# Sequence changes in a minibinder against a DUF385 domain-containing protein

Target, a DUF385 domain-containing protein from Actinomycetes: MKVVNPVVRRLAARGKAGDTLLILHFTGRKSGRPFDVPAGYHLVDGRVTVFTNSGWRHNFAGGRDIHVTLHGARRPARAVLVAEPDEVTTVYRGLITELGPAKAQRRLGIRINVDRVPSYDEIREAVTASGLSMIHVTP

Starting binder: LKNMKLVYRKDFPDGTVANIYEMRDPDSGKPFYTVFRLDQKTGELIQAGLDTKTFEEALELTN

A model of the two together, with the target as the first chain:
């Protein structure tokens, strides 16, 4: 029997937890090795969107056909990297505004040092400094 | 998931749990760390942090 991380698999397959957690299934573009990465996602204009600054994000430059586990079902999907800083900033600030700073800090895993929604320029500086990008996943 | 290794668990008094997973980039082979905080009873995802390059950075996200 394969040893699978039971917590992440359970969360990806379950109701409410599965609604906000997915698994991307792809191969490394250089190595050809299979890779599964769990990630939280958000709906942006109805599009499944993952924020990340990790090196593996570059596998999705130019768009790519992969598989995703979403709501407990593994299915084909197209994943497209969006790294343009103004586009990322606009979407990210929109989410922070929708959630409010306290909830956004928890949900997005960021530290918001002010008791307000940060300005566009404050967020853009953080996006640029971290290399924060987003991946649109279309099943 | 074969490429994930649970390396830290912290239980909180409010009934949530933080997990840190060590993963390796499929191309570079470099480690990175993913942090999730979940409601232990319902499985609800409370927090999914950005990945970090070191375990110590990930640990700070659990405070």
């Amino acid at each position: 029997m394969k040893v699978v991380n039971p917590v992440v698999r359970r969360l990806a397959a379950r109701g409410k937890a599965g609604d906000t957690l997915l698994i991307l299934h792809f191969t490394g573009r250089k190595s050809g090795r299979p890779f599964d990465v769990p990630a939280g996602y958000h709906l942006v204009d109805g599009r499944v969107t993952v924020f990340t600054n990790s090196g593996w994000r570059h596998n999705f430059a130019g768009g790519r056909d992969i598989h995703v586990t979403l709501h407990g079902a593994r299915r084909p999907a197209r994943a497209v990297l969006v790294a343009e800083p103004d586009e990322v900033t606009t979407v990210y600030r929109g989410l922070i505004t929708e959630l409010g700073p306290a909830k956004a800090q928890r949900r997005l895993g960021i530290r918001i040092n002010v008791d307000r929604v940060p300005s566009y320029d404050e967020i853009r500086e953080a996006v640029t400094a971290s290399g924060l990008s987003m991946i649109h996943v279309t099943p | 998931l074969k490429n994930m290794k649970l390396v830290y668990r912290k239980d909180f008094p409010d009934g949530t749990v933080a997990n840190i997973y060590e993963m390796r980039d499929p191309d570079s082979g470099k480690p990175f760390y993913t942090v999730f905080r979940l409601d232990q009873k319902t499985g609800e995802l409370i927090q999914a942090g950005l990945d970090t390059k070191t375990f110590e950075e990930a640990l700070e996200l659990t405070n």

All structures and outcomes were computationally predicted, and none was confirmed by experiment.

## 1. Leu1Met, Met4Gln and Asp27Arg

Combining Leu1Met, Met4Gln and Asp27Arg caused a large predicted loss against the starting binder, which remained the current lead. Originally, binder Leu1 and Met4 lay against target Pro38, while binder Asp27 hydrogen-bonded to the backbone of target Arg29, Lys30 and Ser31 and to the Ser31 side chain. The candidate could not be placed reliably, so its contacts offered no explanation.

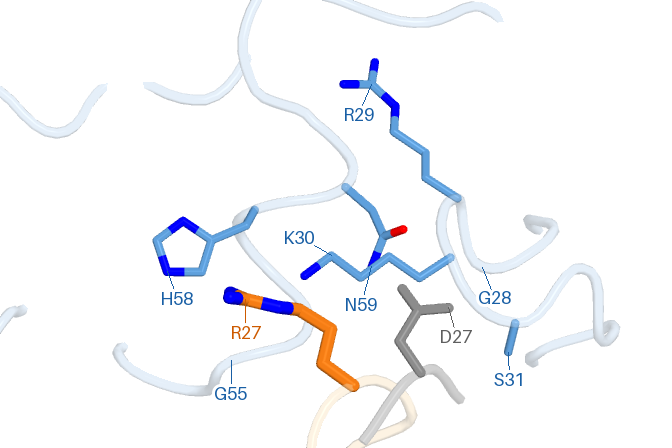
Asp27Arg near target Gly28 to Ser31, with the old side chain gray, the new one orange and target residues blue. Throughout, dashed lines are the polar contacts of just the one model drawn; the discussion ignores those that don't recur across predictions.

## 2. Gly43Thr

Gly43Thr made no appreciable predicted difference and was not kept. Glycine had only grazed target Leu11 and Ala17, whereas threonine contacted target Arg9 and hydrogen-bonded to Arg10. Contacts lost elsewhere with target Val8 and Leu11 may have offset these additions.

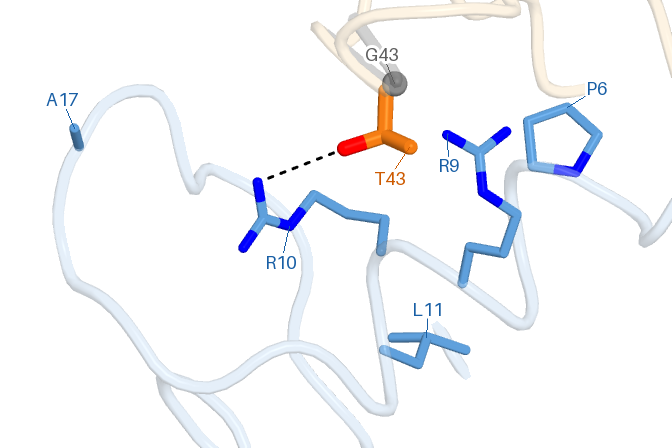
Gly43Thr beside target Arg9, Arg10, Leu11 and Ala17.

## 3. Asp27Gln

The Asp27Gln candidate underperformed the current lead in silico by a wide margin. Glutamine still touched target Lys30 but lost all of aspartate's hydrogen bonds to that loop. A carboxylate can accept bonds from successive backbone NH groups, an arrangement the longer, neutral amide probably could not reproduce.

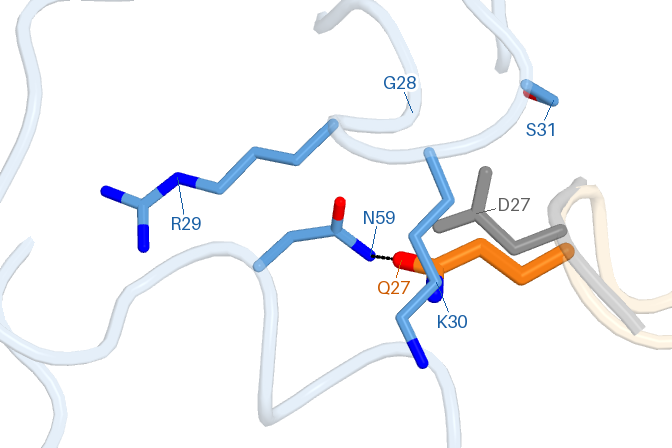
Asp27Gln at target Gly28 to Ser31.

## 4. Lys2Ser, Asn19Glu and Leu50Gln

Together, Lys2Ser, Asn19Glu and Leu50Gln scored about level with the current lead and were set aside. Binder Leu50 had packed against target Thr52 and Leu132, but glutamine only skimmed that region. Binder positions 2 and 19 made little or no contact before or after.

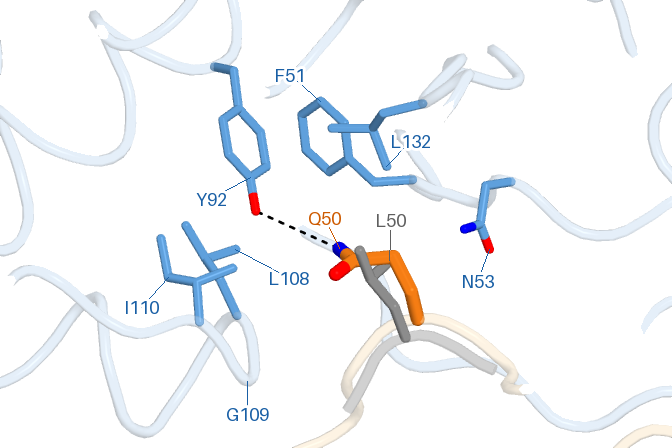
Leu50Gln among target Asn53, Tyr92, Gly109 and Leu132.

## 5. Lys2His, Asn3Ile and Tyr21Phe

With Lys2His, Asn3Ile and Tyr21Phe, the binder was predicted to bind more weakly. Binder Asn3 had touched target Phe35 and hydrogen-bonded to the Asp36 backbone, whereas isoleucine made no lasting contact. Binder Phe21, lacking a hydroxyl, stayed against target Asn5 without the hydrogen bond, and binder position 2 remained peripheral. Either lost bond could have mattered, but the changes were not separated.

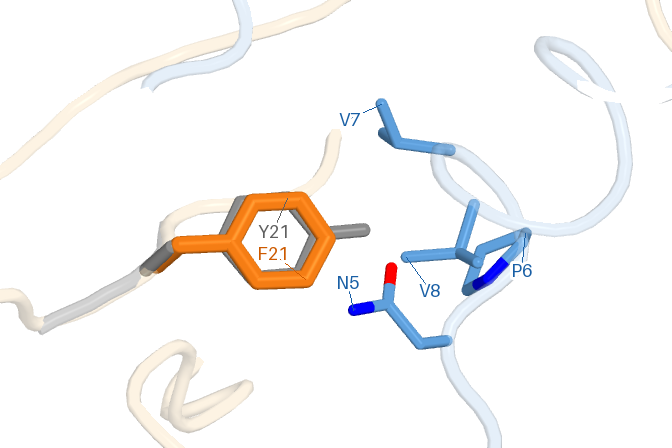
Tyr21Phe alongside target Asn5 to Val8.

## 6. Val35Phe

Val35Phe produced a predicted gain, and this candidate became the current lead. Neither side chain at this position in the binder's third strand consistently touched the target. Elsewhere, binder Phe36 gained contact with target Ala39, and the backbones of binder Leu45 and Ala48 formed hydrogen bonds to target Thr20 and Arg106, respectively. The larger ring may have acted indirectly, adjusting how the binder's sheet met the target.

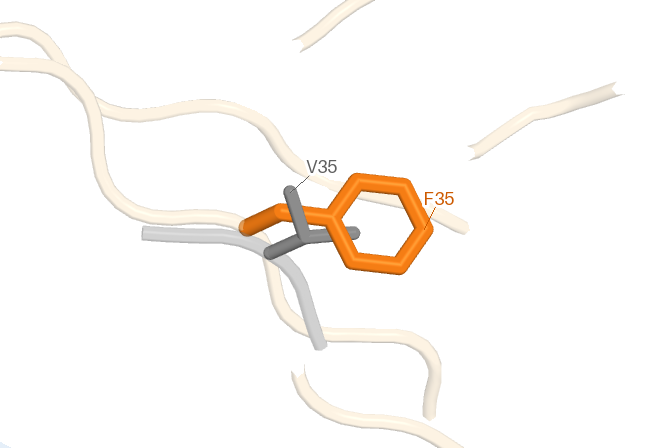
Val35Phe, with no target residue near enough to be drawn.

## 7. Leu1Tyr

Leu1Tyr was inferior by the score to the new lead. Tyrosine retained leucine's contacts with target Ile23 and Asp36 but not Pro38, and binder Leu45 lost its hydrogen bond to target Thr20. A rigid aromatic ring may suit this patch less well than an aliphatic chain.

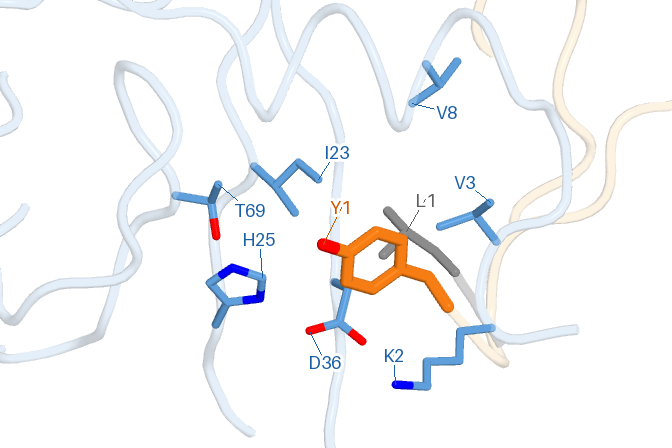
Leu1Tyr near target Ile23, His25 and Asp36.

## 8. Leu1Met

Leu1Met left the prediction essentially unchanged and was not adopted. Methionine touched target Val8, Ile23 and Asp36, consistent with a flexible hydrophobic chain standing in for leucine. It too gave up target Pro38, so that loss alone was unlikely to explain the tyrosine result.

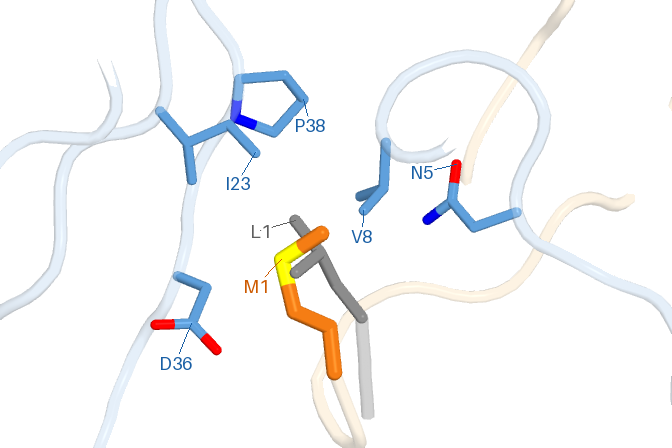
Leu1Met with target Val8, Ile23, Asp36 and Pro38.

## 9. Phe32Tyr, Gln47Met and Leu50Ile

The candidate carrying Phe32Tyr, Gln47Met and Leu50Ile roughly matched the current lead in silico and did not replace it. Binder Tyr32 added a hydrogen bond to target Trp56, binder Met47 settled against target Arg106 and Gly109, and binder position 50 traded target Asn53 and Gly109 for Phe51 and Leu132. Losses elsewhere, including the bond to target Thr20, may have cancelled any benefit.

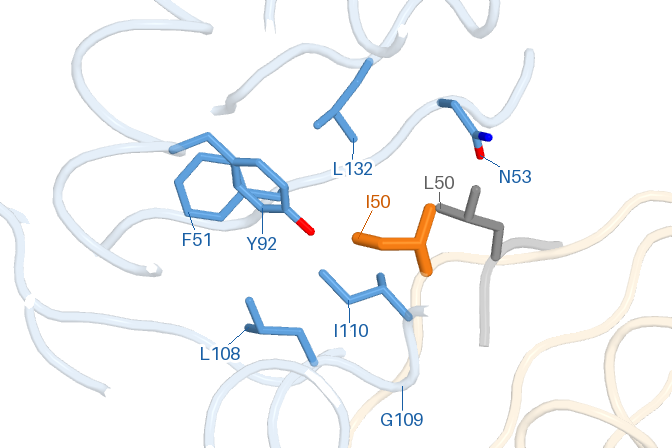
Leu50Ile among target Phe51, Asn53, Gly109 and Leu132.

## 10. Asp27Glu

Asp27Glu brought a predicted loss. Glutamate preserved aspartate's hydrogen bonds to target Arg29, Lys30 and Ser31. However, binder Met23 left target Phe35 and Val37, and binder Asp25 lost its bond to the target Trp56 backbone. Accommodating the extra methylene probably displaced these neighbours, suggesting that length mattered as well as charge.

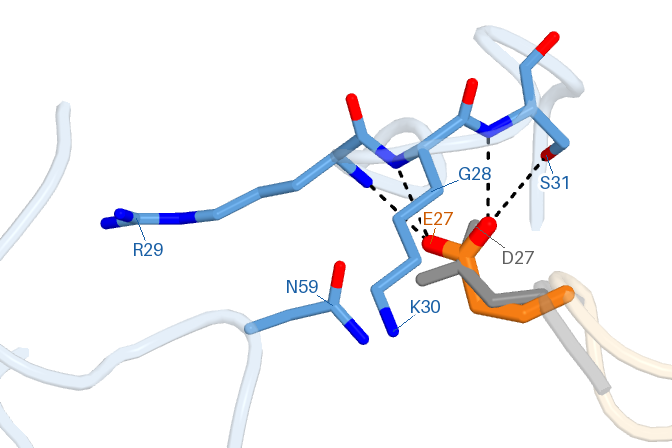
Asp27Glu beside target Gly28 to Ser31.

## 11. Glu44Ser

Glu44Ser was about neutral by the score and was not carried forward. Glutamate's salt bridge with target Arg107 gave way to a glancing contact with target Thr20. The bridge apparently contributed little, as is common for ion pairs exposed to water.

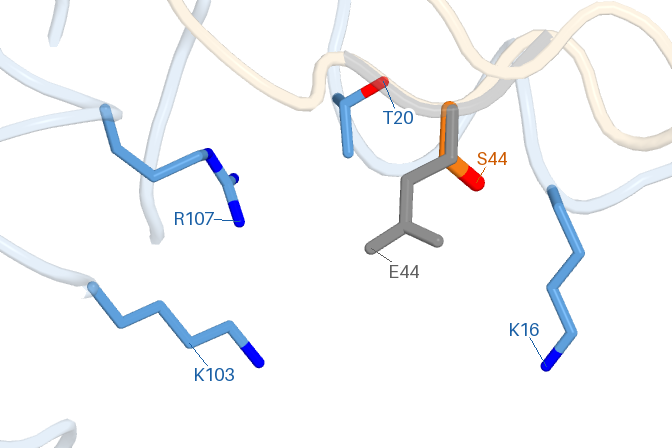
Glu44Ser with target Lys16, Thr20 and Arg107.

## 12. Leu6Asp

Neither a predicted gain nor a loss followed from Leu6Asp, and the current lead stood. Hydrophobic contact with target Val3 was replaced by a hydrogen bond to target Asn5, suggesting that this position could use either chemistry.

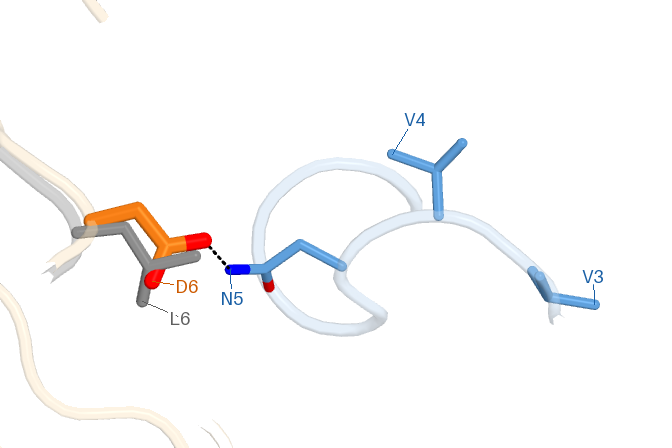
Leu6Asp next to target Val3, Val4 and Asn5.

## 13. Asp51Leu

Asp51Leu underperformed in silico. Aspartate's side chain had hydrogen-bonded to target Ser54. Leucine instead lay against target Ala39 and Trp56 in a shifted pose, which added backbone hydrogen bonds locally but separated binder Asn3 from target Phe35 and Asp36. The new packing apparently did not repay the interactions given up.

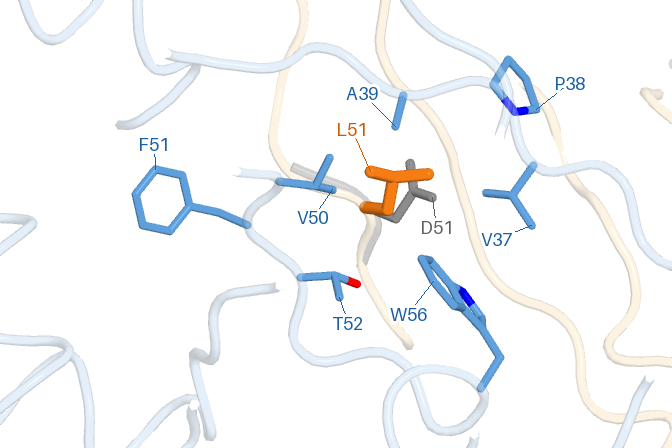
Asp51Leu near target Ala39, Phe51 and Trp56, with the old binder superimposed on the new pose.

## 14. Glu44Tyr

The Glu44Tyr candidate was predicted to bind more weakly than the current lead. Like serine, tyrosine lost the salt bridge to target Arg107 and only brushed target Thr20. Since serine was tolerated, the ring's bulk may have been responsible, although the contacts did not explain the difference.

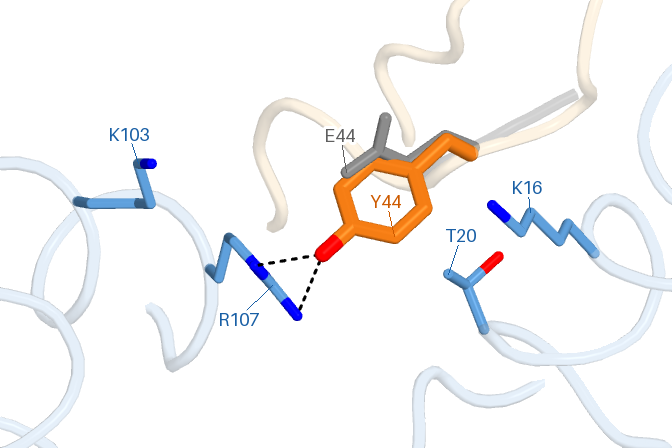
Glu44Tyr with target Lys16, Thr20 and Arg107.

## 15. Gln40Pro

Gln40Pro performed on a par with the current lead in silico and was not retained. Glutamine had no stable partner on the target, and proline scarcely reached target Leu11, consistent with a loop position at the interface's edge.

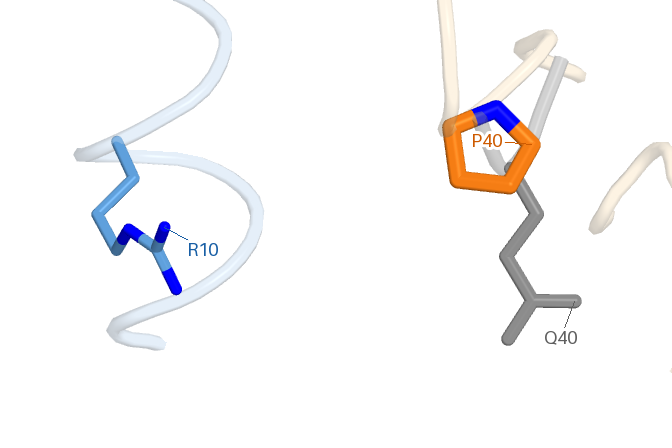
Gln40Pro near target Arg10.

## 16. Met4Ile, Asn19Glu and Ile46Glu

The combination of Met4Ile, Asn19Glu and Ile46Glu outperformed the current lead in silico and replaced it. Binder Ile4 kept methionine's contact with target Pro38, reached target Asp36 and hydrogen-bonded through its backbone to target Asn5. Binder Glu19 stayed against target Pro6 and added a salt bridge to target Arg10. Binder Glu46, like isoleucine, hardly touched target Arg106 and Arg107, though its charge may have complemented theirs. Binder Tyr21 also gained a bond to the target Val7 backbone. No single change could be credited, and Asn19Glu had appeared without a gain in candidate 4.

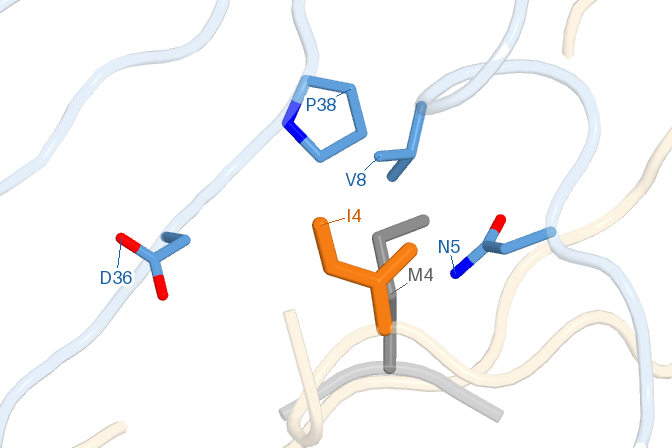
Met4Ile with target Asn5, Val8, Asp36 and Pro38.

## 17. Leu50Asn

Leu50Asn was far inferior by the score. Leucine had rested against target Asn53 and Ile110, whereas asparagine made only marginal contacts, and the bond from binder Ile4 to target Asn5 disappeared. Lost hydrophobic packing may have contributed. Polarity alone seemed an insufficient explanation, because the longer glutamine had been tolerated alongside other changes in candidate 4.

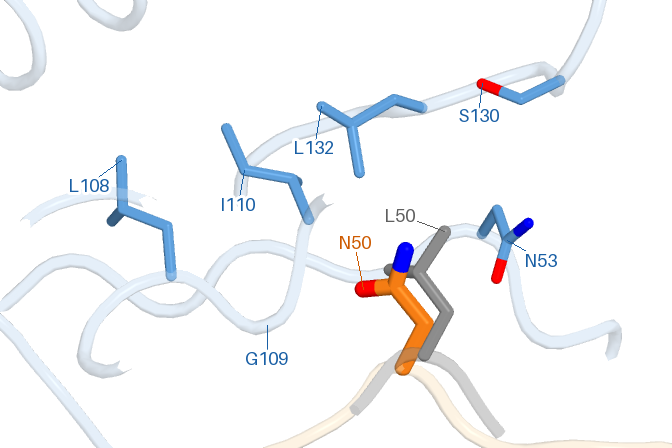
Leu50Asn among target Asn53, Gly109, Ile110 and Leu132.

## Best design and what the predictions favored

Candidate 16, carrying Met4Ile, Asn19Glu, Val35Phe and Ile46Glu, was the best overall. It outperformed the starting binder in silico and had a confidently predicted interface.

Final binder: LKNIKLVYRKDFPDGTVAEIYEMRDPDSGKPFYTFFRLDQKTGELEQAGLDTKTFEEALELTN

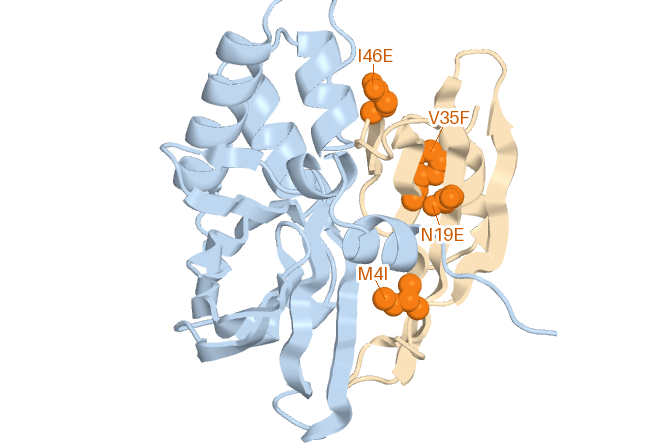
The final complex, with the target pale blue, the binder pale orange and side chains differing from the start as orange spheres.

The predictions most clearly favored aspartate at binder position 27, where a short carboxylate met the backbone of target Arg29 to Ser31. They also favored binder Asp51 against target Ser54 and, less certainly, the hydrogen-bonding side chains of binder Asn3 and Tyr21.

Hydrophobic packing came from binder Met23, Phe32 and Phe36 along target Phe35 to Ala39. Leucine or methionine suited binder position 1, and leucine suited position 50, where isoleucine and glutamine were tolerated in combinations. Predicted gains came from binder Phe35, away from direct contact, and from binder Ile4, Glu19 and Glu46 as a set, which placed acidic groups near target arginines.

On the binder, the predictions disfavored lengthening Asp27 even with its charge intact, asparagine at 50, leucine at 51 and tyrosine at 1 or 44. An added contact often brought no predicted benefit when others were lost across the interface.